# A minibinder for filamentous hemagglutinin

The target is bacterial filamentous hemagglutinin.

Target sequence: MLGANGTKTASKTLWKGKGKERIDVENPNPGQRPGQVHYQDNKNNKYLYDPETKSFPNAPKSVNKMLSDKKFRAAIDKAMTKYLGE

Starting binder: GLRVRVRVMLDLDRDGRAQALAQILAVSGARRPLRVVANAKLDLARGLVTLTFRLLREDDDDEDNARVVRRTFRATPAELEEMERSDLEREVRL

Predicted complex (target, then binder):
């Protein structure tokens, strides 16, 4: 279960883009509910990060292209290691 | 026919509003590989979840070519609670 060994976190923004764009990490009930990392666009659409594919498999390609940006990738890496115990 | 199994979850954004997320678990019945973009919207007052699927051929980078399909279901109070605690799974015909 993702986040079982992580830190309890209700919601924390780790990256902000323009407007409403952001990456949030959530781990509100470690071991009882899977934690998550998601990207939110300017239209409030949310897309889950999948650690197995290291991508957002249900998101537009434009979102996955952002993974090449160092700050965007670093925020996901921080979410995984610091908050989700990965 | 084309069927998608989805996991629907409740999420609180930092503004305190309840929102829905969708994760695709499986796509079946496709005659060729598809890329599926999915998102969910929640109308909490009415208990309505609207799923929006954008369907593209795997090799098509032009998002304007996507076929858009929307499906809405009403979540009971028990289902909303389960979305908050864990998730709901649904099979959706497209």

All structures and binding effects here are computed estimates, and none has been tested by experiment.

## The strands

The first candidate changes D to T at position 11, in the binder's first strand. D11 forms a salt bridge with target K46 but lies near the like-charged target E26. The replacement is expected to strengthen binding, so this candidate becomes the parent, the design on which later replacements are made and judged. T11 hydrogen-bonds to target E26, Q36 and H38, while binder D13 takes over the salt bridge. A neutral hydroxyl probably relieves repulsion while suiting these polar neighbors.

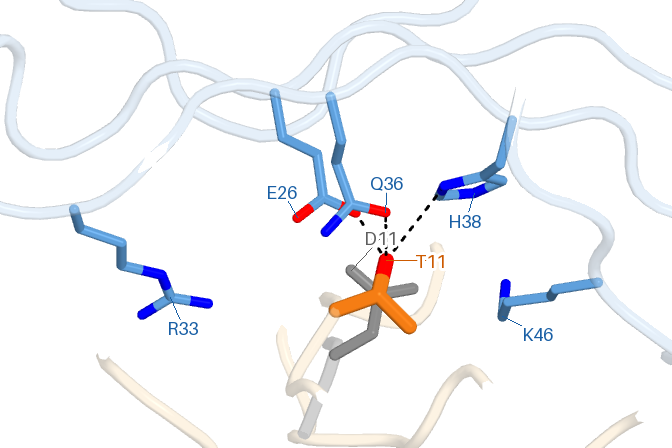
D to T at position 11, with the old side chain gray, the new one orange, and target E26, R33, Q36, H38 and K46 blue. Dashes in these pictures mark polar contacts in a single prediction; some don't hold up in repeat predictions, and the text doesn't count them.

Next comes A to Q at position 38, where the third strand makes a backbone-to-backbone hydrogen bond with target N58. The predicted stability of the complex is about the same, and the parent stays. Q38 keeps the bond, which needs no side-chain atoms.

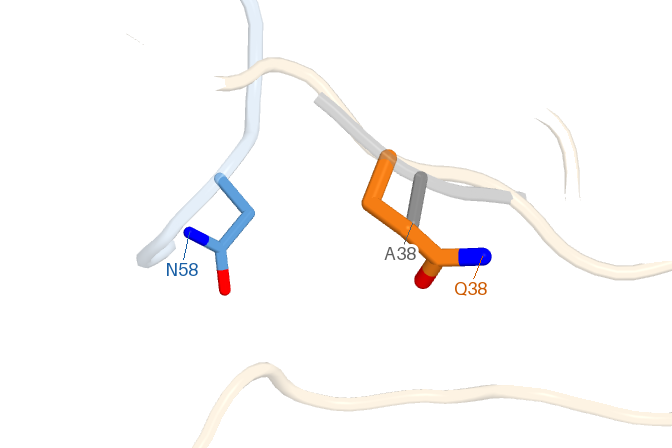
A to Q at position 38, beside target N58.

L to V at position 10 alters a first-strand residue whose backbone hydrogen-bonds to target Q36. The computed verdict is an impaired binder, so L10 stays. The bond survives, but binder D13 loses its salt bridge to target K46. Valine branches close to the backbone and may shift the neighboring residues.

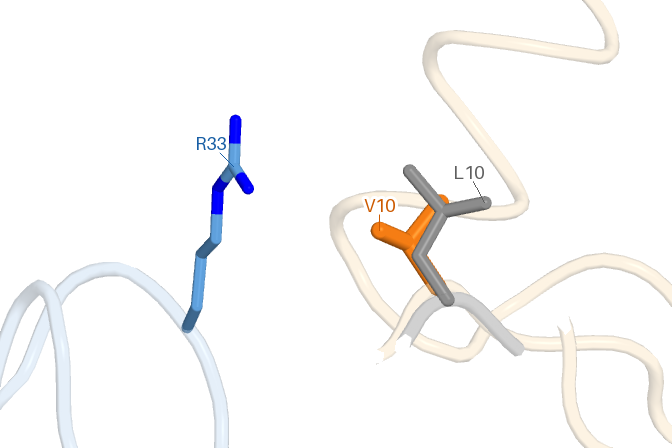
L to V at position 10, beside target R33.

## The helix and adjoining loop

E to Y at position 84 replaces a helix residue that forms a salt bridge with target R33. Against the parent, the predicted outcome is a gain, and Y84 is carried forward. It lies against target R33, makes a backbone hydrogen bond with it, and hydrogen-bonds to target N29. The backbone of binder L10 also bonds to that arginine. A broad aromatic ring may suit this target loop better than charge pairing alone.

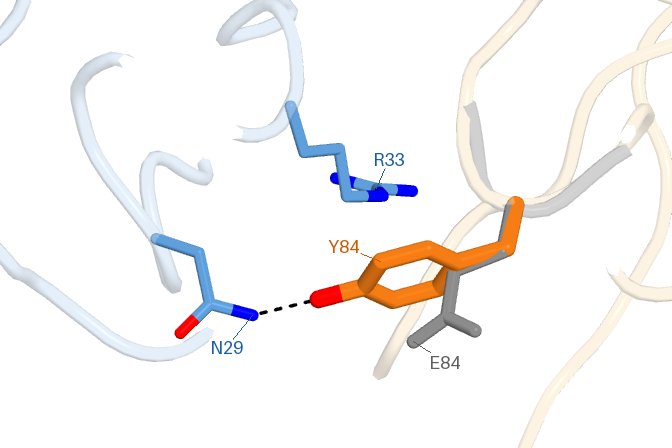
E to Y at position 84, with target N29 and R33.

In the adjoining loop, S to T at position 86 enlarges a residue resting against target P34. Affinity is estimated to be far lower than the parent's, and S86 is retained. T86 makes no lasting target contact, suggesting that the extra methyl group fits poorly beside the proline.

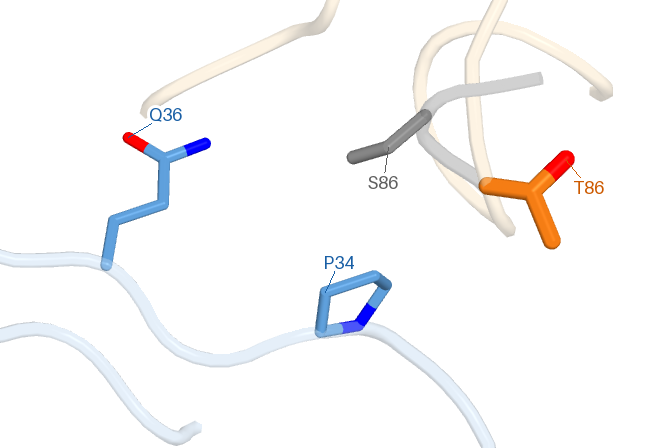
S to T at position 86, with target P34 and Q36.

## The strands and neighboring loops

L to E at position 21 changes a second-strand residue nestled against target K46, Y47 and L48. In silico, affinity declines sharply, and the parent stands. The candidate cannot be placed reliably on the target, so its contacts are unknown. The cost of burying a charge where leucine sat is a plausible cause.

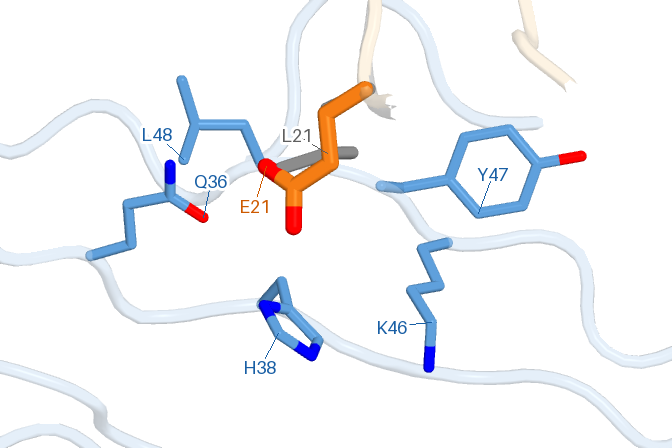
L to E at position 21, overlaid on the parent's pose, with target Q36, H38, K46, Y47 and L48.

R to T at position 14 shortens a loop residue that grazes target S11, K12 and T13. Binding is expected to be essentially unchanged, so R14 stays. T14 settles against target S11, a contact apparently too minor to matter.

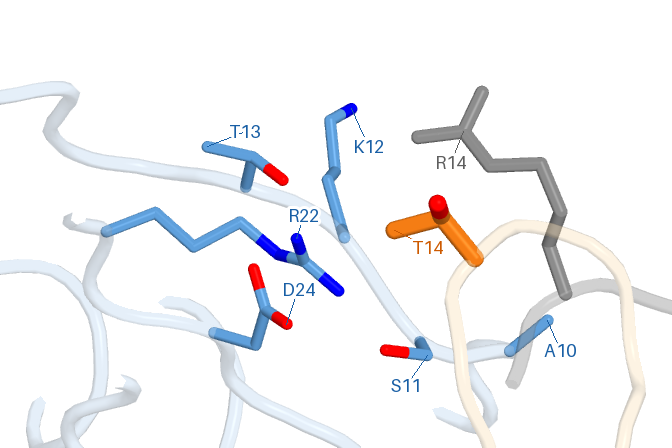
R to T at position 14, with target S11, K12, T13 and R22.

A to T at position 22 affects a second-strand residue that only brushes target N58. The modeled complex is about as stable as before, and the parent is kept. Threonine makes the same marginal contact, probably leaving its hydroxyl without a target partner.

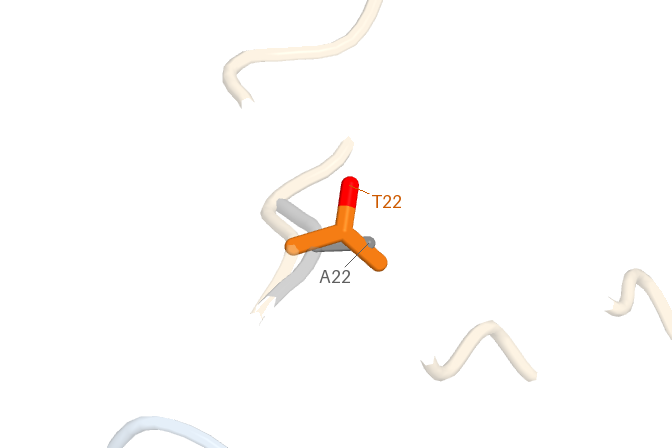
A to T at position 22, with no target residue near enough to draw.

V to S at position 37 changes a third-strand residue lying against target A59 and P60. The predicted verdict is a severely impaired binder, and V37 stays. Serine still meets both residues, while binder L21 loses contact with target Y47 and binder R14 nears the like-charged target K16 and R22. A small polar group probably covers the nonpolar alanine and proline poorly.

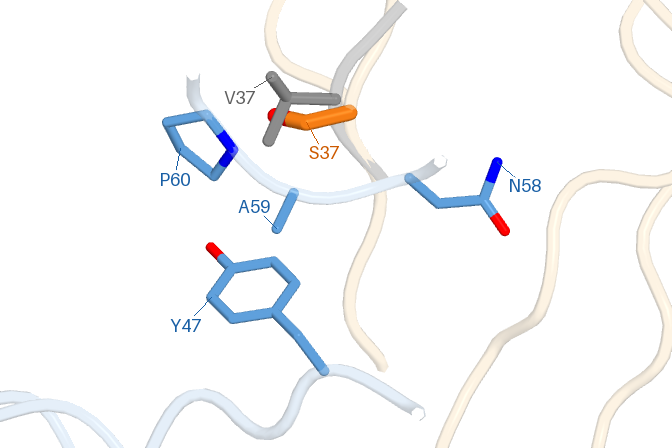
V to S at position 37, with target Y47, N58, A59 and P60.

## The rim of the interface

E to Y at position 58 alters a binder loop residue in glancing contact with target K61. The computed binding outcome is a wash, leaving the parent in place. Y58 remains just as peripheral, which may explain the indifference. Binder L21 again loses target Y47, so that contact alone seems dispensable.

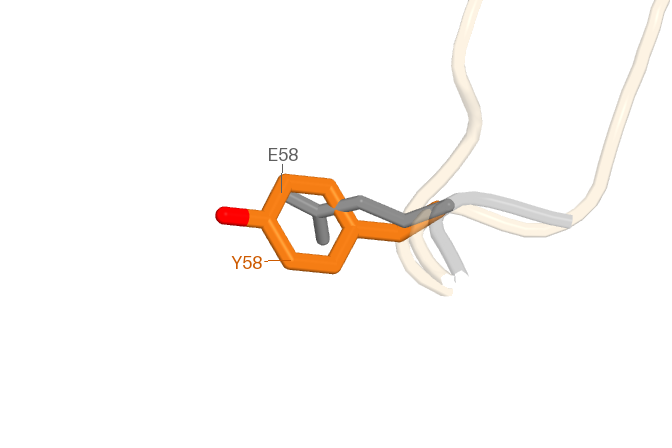
E to Y at position 58, with no target residue near enough to draw.

R to I at position 85 replaces a helix residue that skims target Q32 and P34. Estimated affinity falls far below the parent's, and R85 is kept. I85 retains only a faint contact with the proline. The contacts do not explain so large a loss.

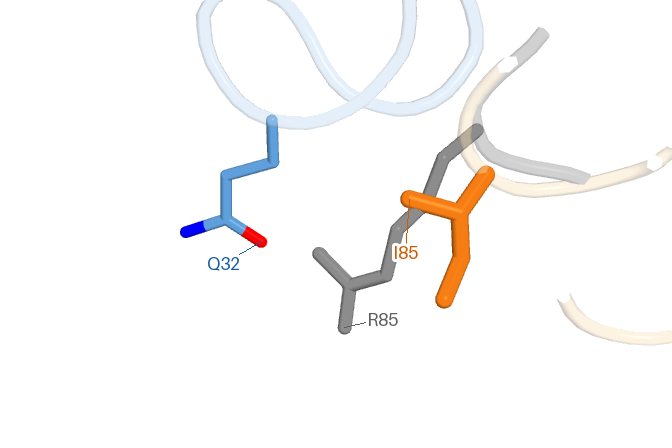
R to I at position 85, beside target Q32.

R to L at position 14 revisits the arginine at the fringe of target S11, K12 and T13. In silico, affinity is on par with the parent, which stays. L14 rests against target S11 and R22, while binder T11 loses its packing against target H38. These small changes may cancel.

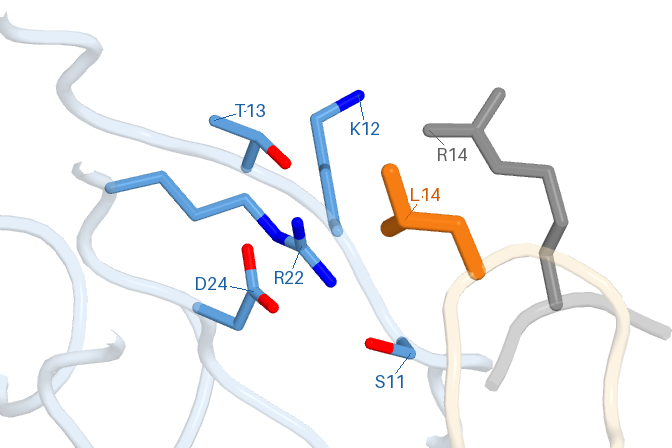
R to L at position 14, with the parent overlaid on the new pose beside target S11, K12, T13, R22 and D24.

## The sheet and the loop after the first strand

V to W at position 37 puts a large ring where valine meets target A59 and P60. The expectation is weaker binding, so V37 remains. W37 contacts target Y47 and P60, and binder E63 gains hydrogen bonds to target K61 and S62. However, binder L21 loses target Y47 and L48, and binder T11 loses its packing against target H38. The added bulk probably displaces the neighboring strands.

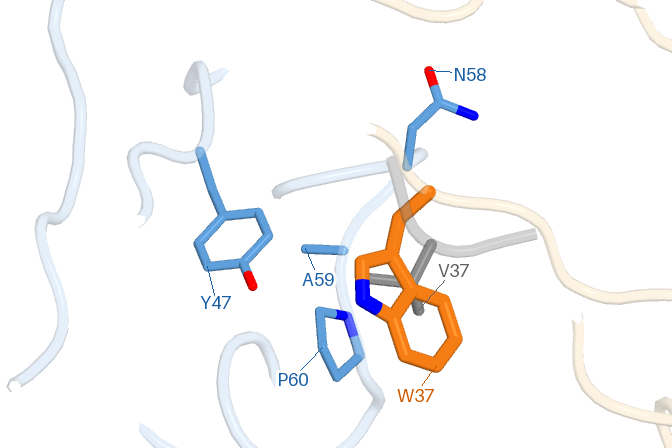
V to W at position 37, with target Y47, N58, A59 and P60.

Q to L at position 19 changes a second-strand residue lying along target K46. The replacement is predicted to destabilize the complex greatly and is dropped. L19 scarcely reaches the lysine, and binder N39 loses its packing against target N45. Glutamine's longer reach and polar tip may better suit this charged neighbor.

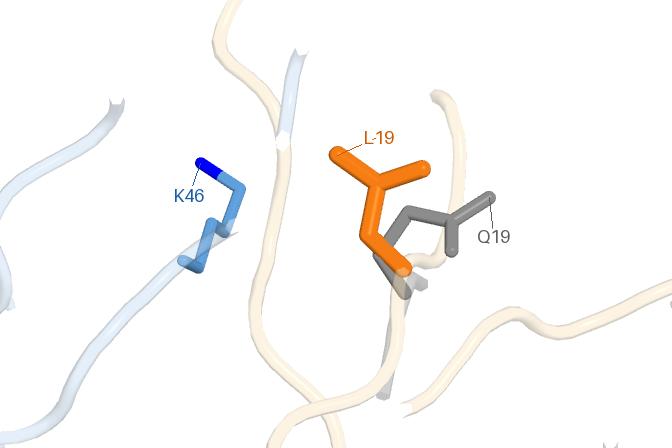
Q to L at position 19, beside target K46.

T to I at position 11 removes the hydroxyl from a residue that sits against target H38 and K46. The modeled verdict is an impaired binder, and T11 stays. I11 touches both residues and target Q36, but the backbone hydrogen bond from binder L10 to that glutamine disappears. A larger nonpolar group probably crowds this polar site.

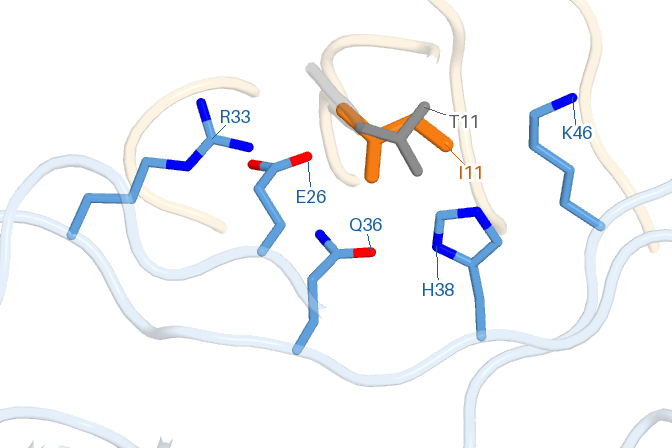
T to I at position 11, with target E26, R33, Q36, H38 and K46.

A to M at position 22 lengthens the residue that brushes target N58. Relative to the parent, the predicted outcome is a gain, and M22 is carried forward. It still hardly meets the target, although binder N39 gains a hydrogen bond to target N45 and binder R14 nears the like-charged target R22. Its own contacts do not explain the benefit, which may be indirect.

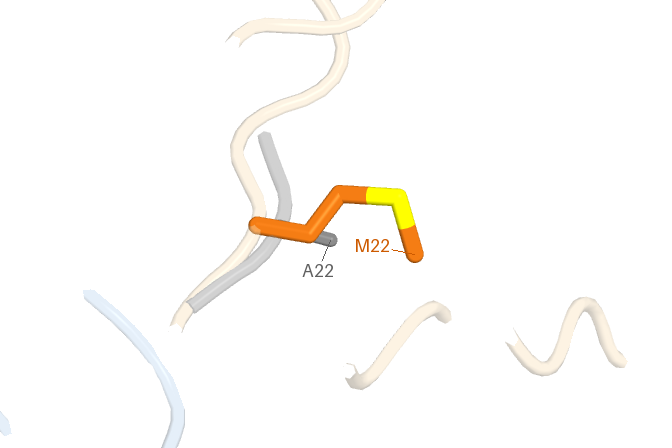
A to M at position 22, with no target residue near enough to draw.

R to S at position 14 removes an arginine that now rests against target S11, near target R22. Affinity is estimated to be close to the parent's, so R14 stays. S14 only grazes both residues, and relief from repulsion may offset the lost packing.

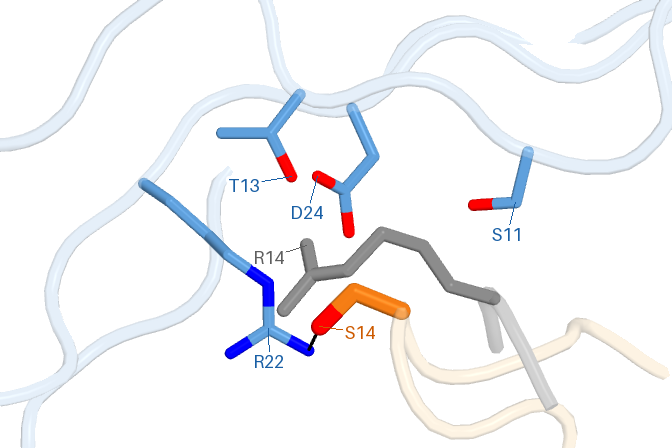
R to S at position 14, with target S11, T13, R22 and D24.

## The whole interface

The best design combines D to T at position 11, E to Y at position 84 and A to M at position 22. Its interface is modeled with confidence, and it is predicted to bind far better than the starting binder.

Final binder: GLRVRVRVMLTLDRDGRAQALMQILAVSGARRPLRVVANAKLDLARGLVTLTFRLLREDDDDEDNARVVRRTFRATPAELEEMYRSDLEREVRL

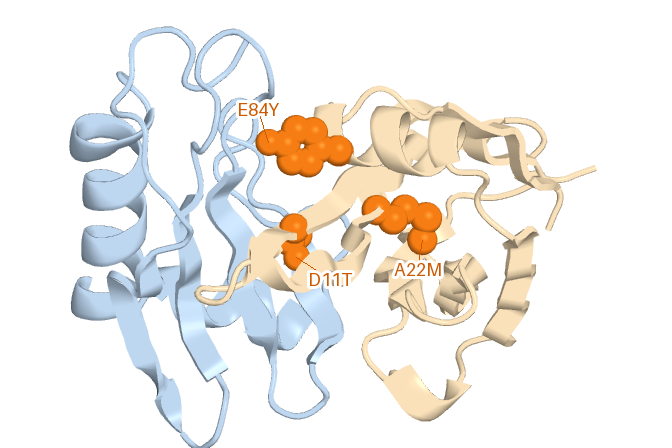
The final complex, with the target pale blue, the binder pale orange, and side chains that differ from the start as orange spheres.

Around target E26, H38 and K46, the predictions favor a small, neutral, polar threonine at binder position 11, supported by leucine at 10 and glutamine at 19. Nonpolar packing comes from leucine at 21, against target K46 and L48, and a compact valine at 37, against target A59 and P60. The target loop from N29 to P34 is best served by tyrosine at binder position 84, arginine at 85 and serine at 86. Methionine is favored at 22 for unclear reasons. Binder positions 14, 38 and 58 tolerate the replacements tried, with 38 holding target N58 through its backbone.

The predictions disfavor acidic side chains at binder positions 11 and 21, a small polar or very bulky one at 37, nonpolar replacements at 11, 19 and 85, and branching next to the backbone at 10 and 86.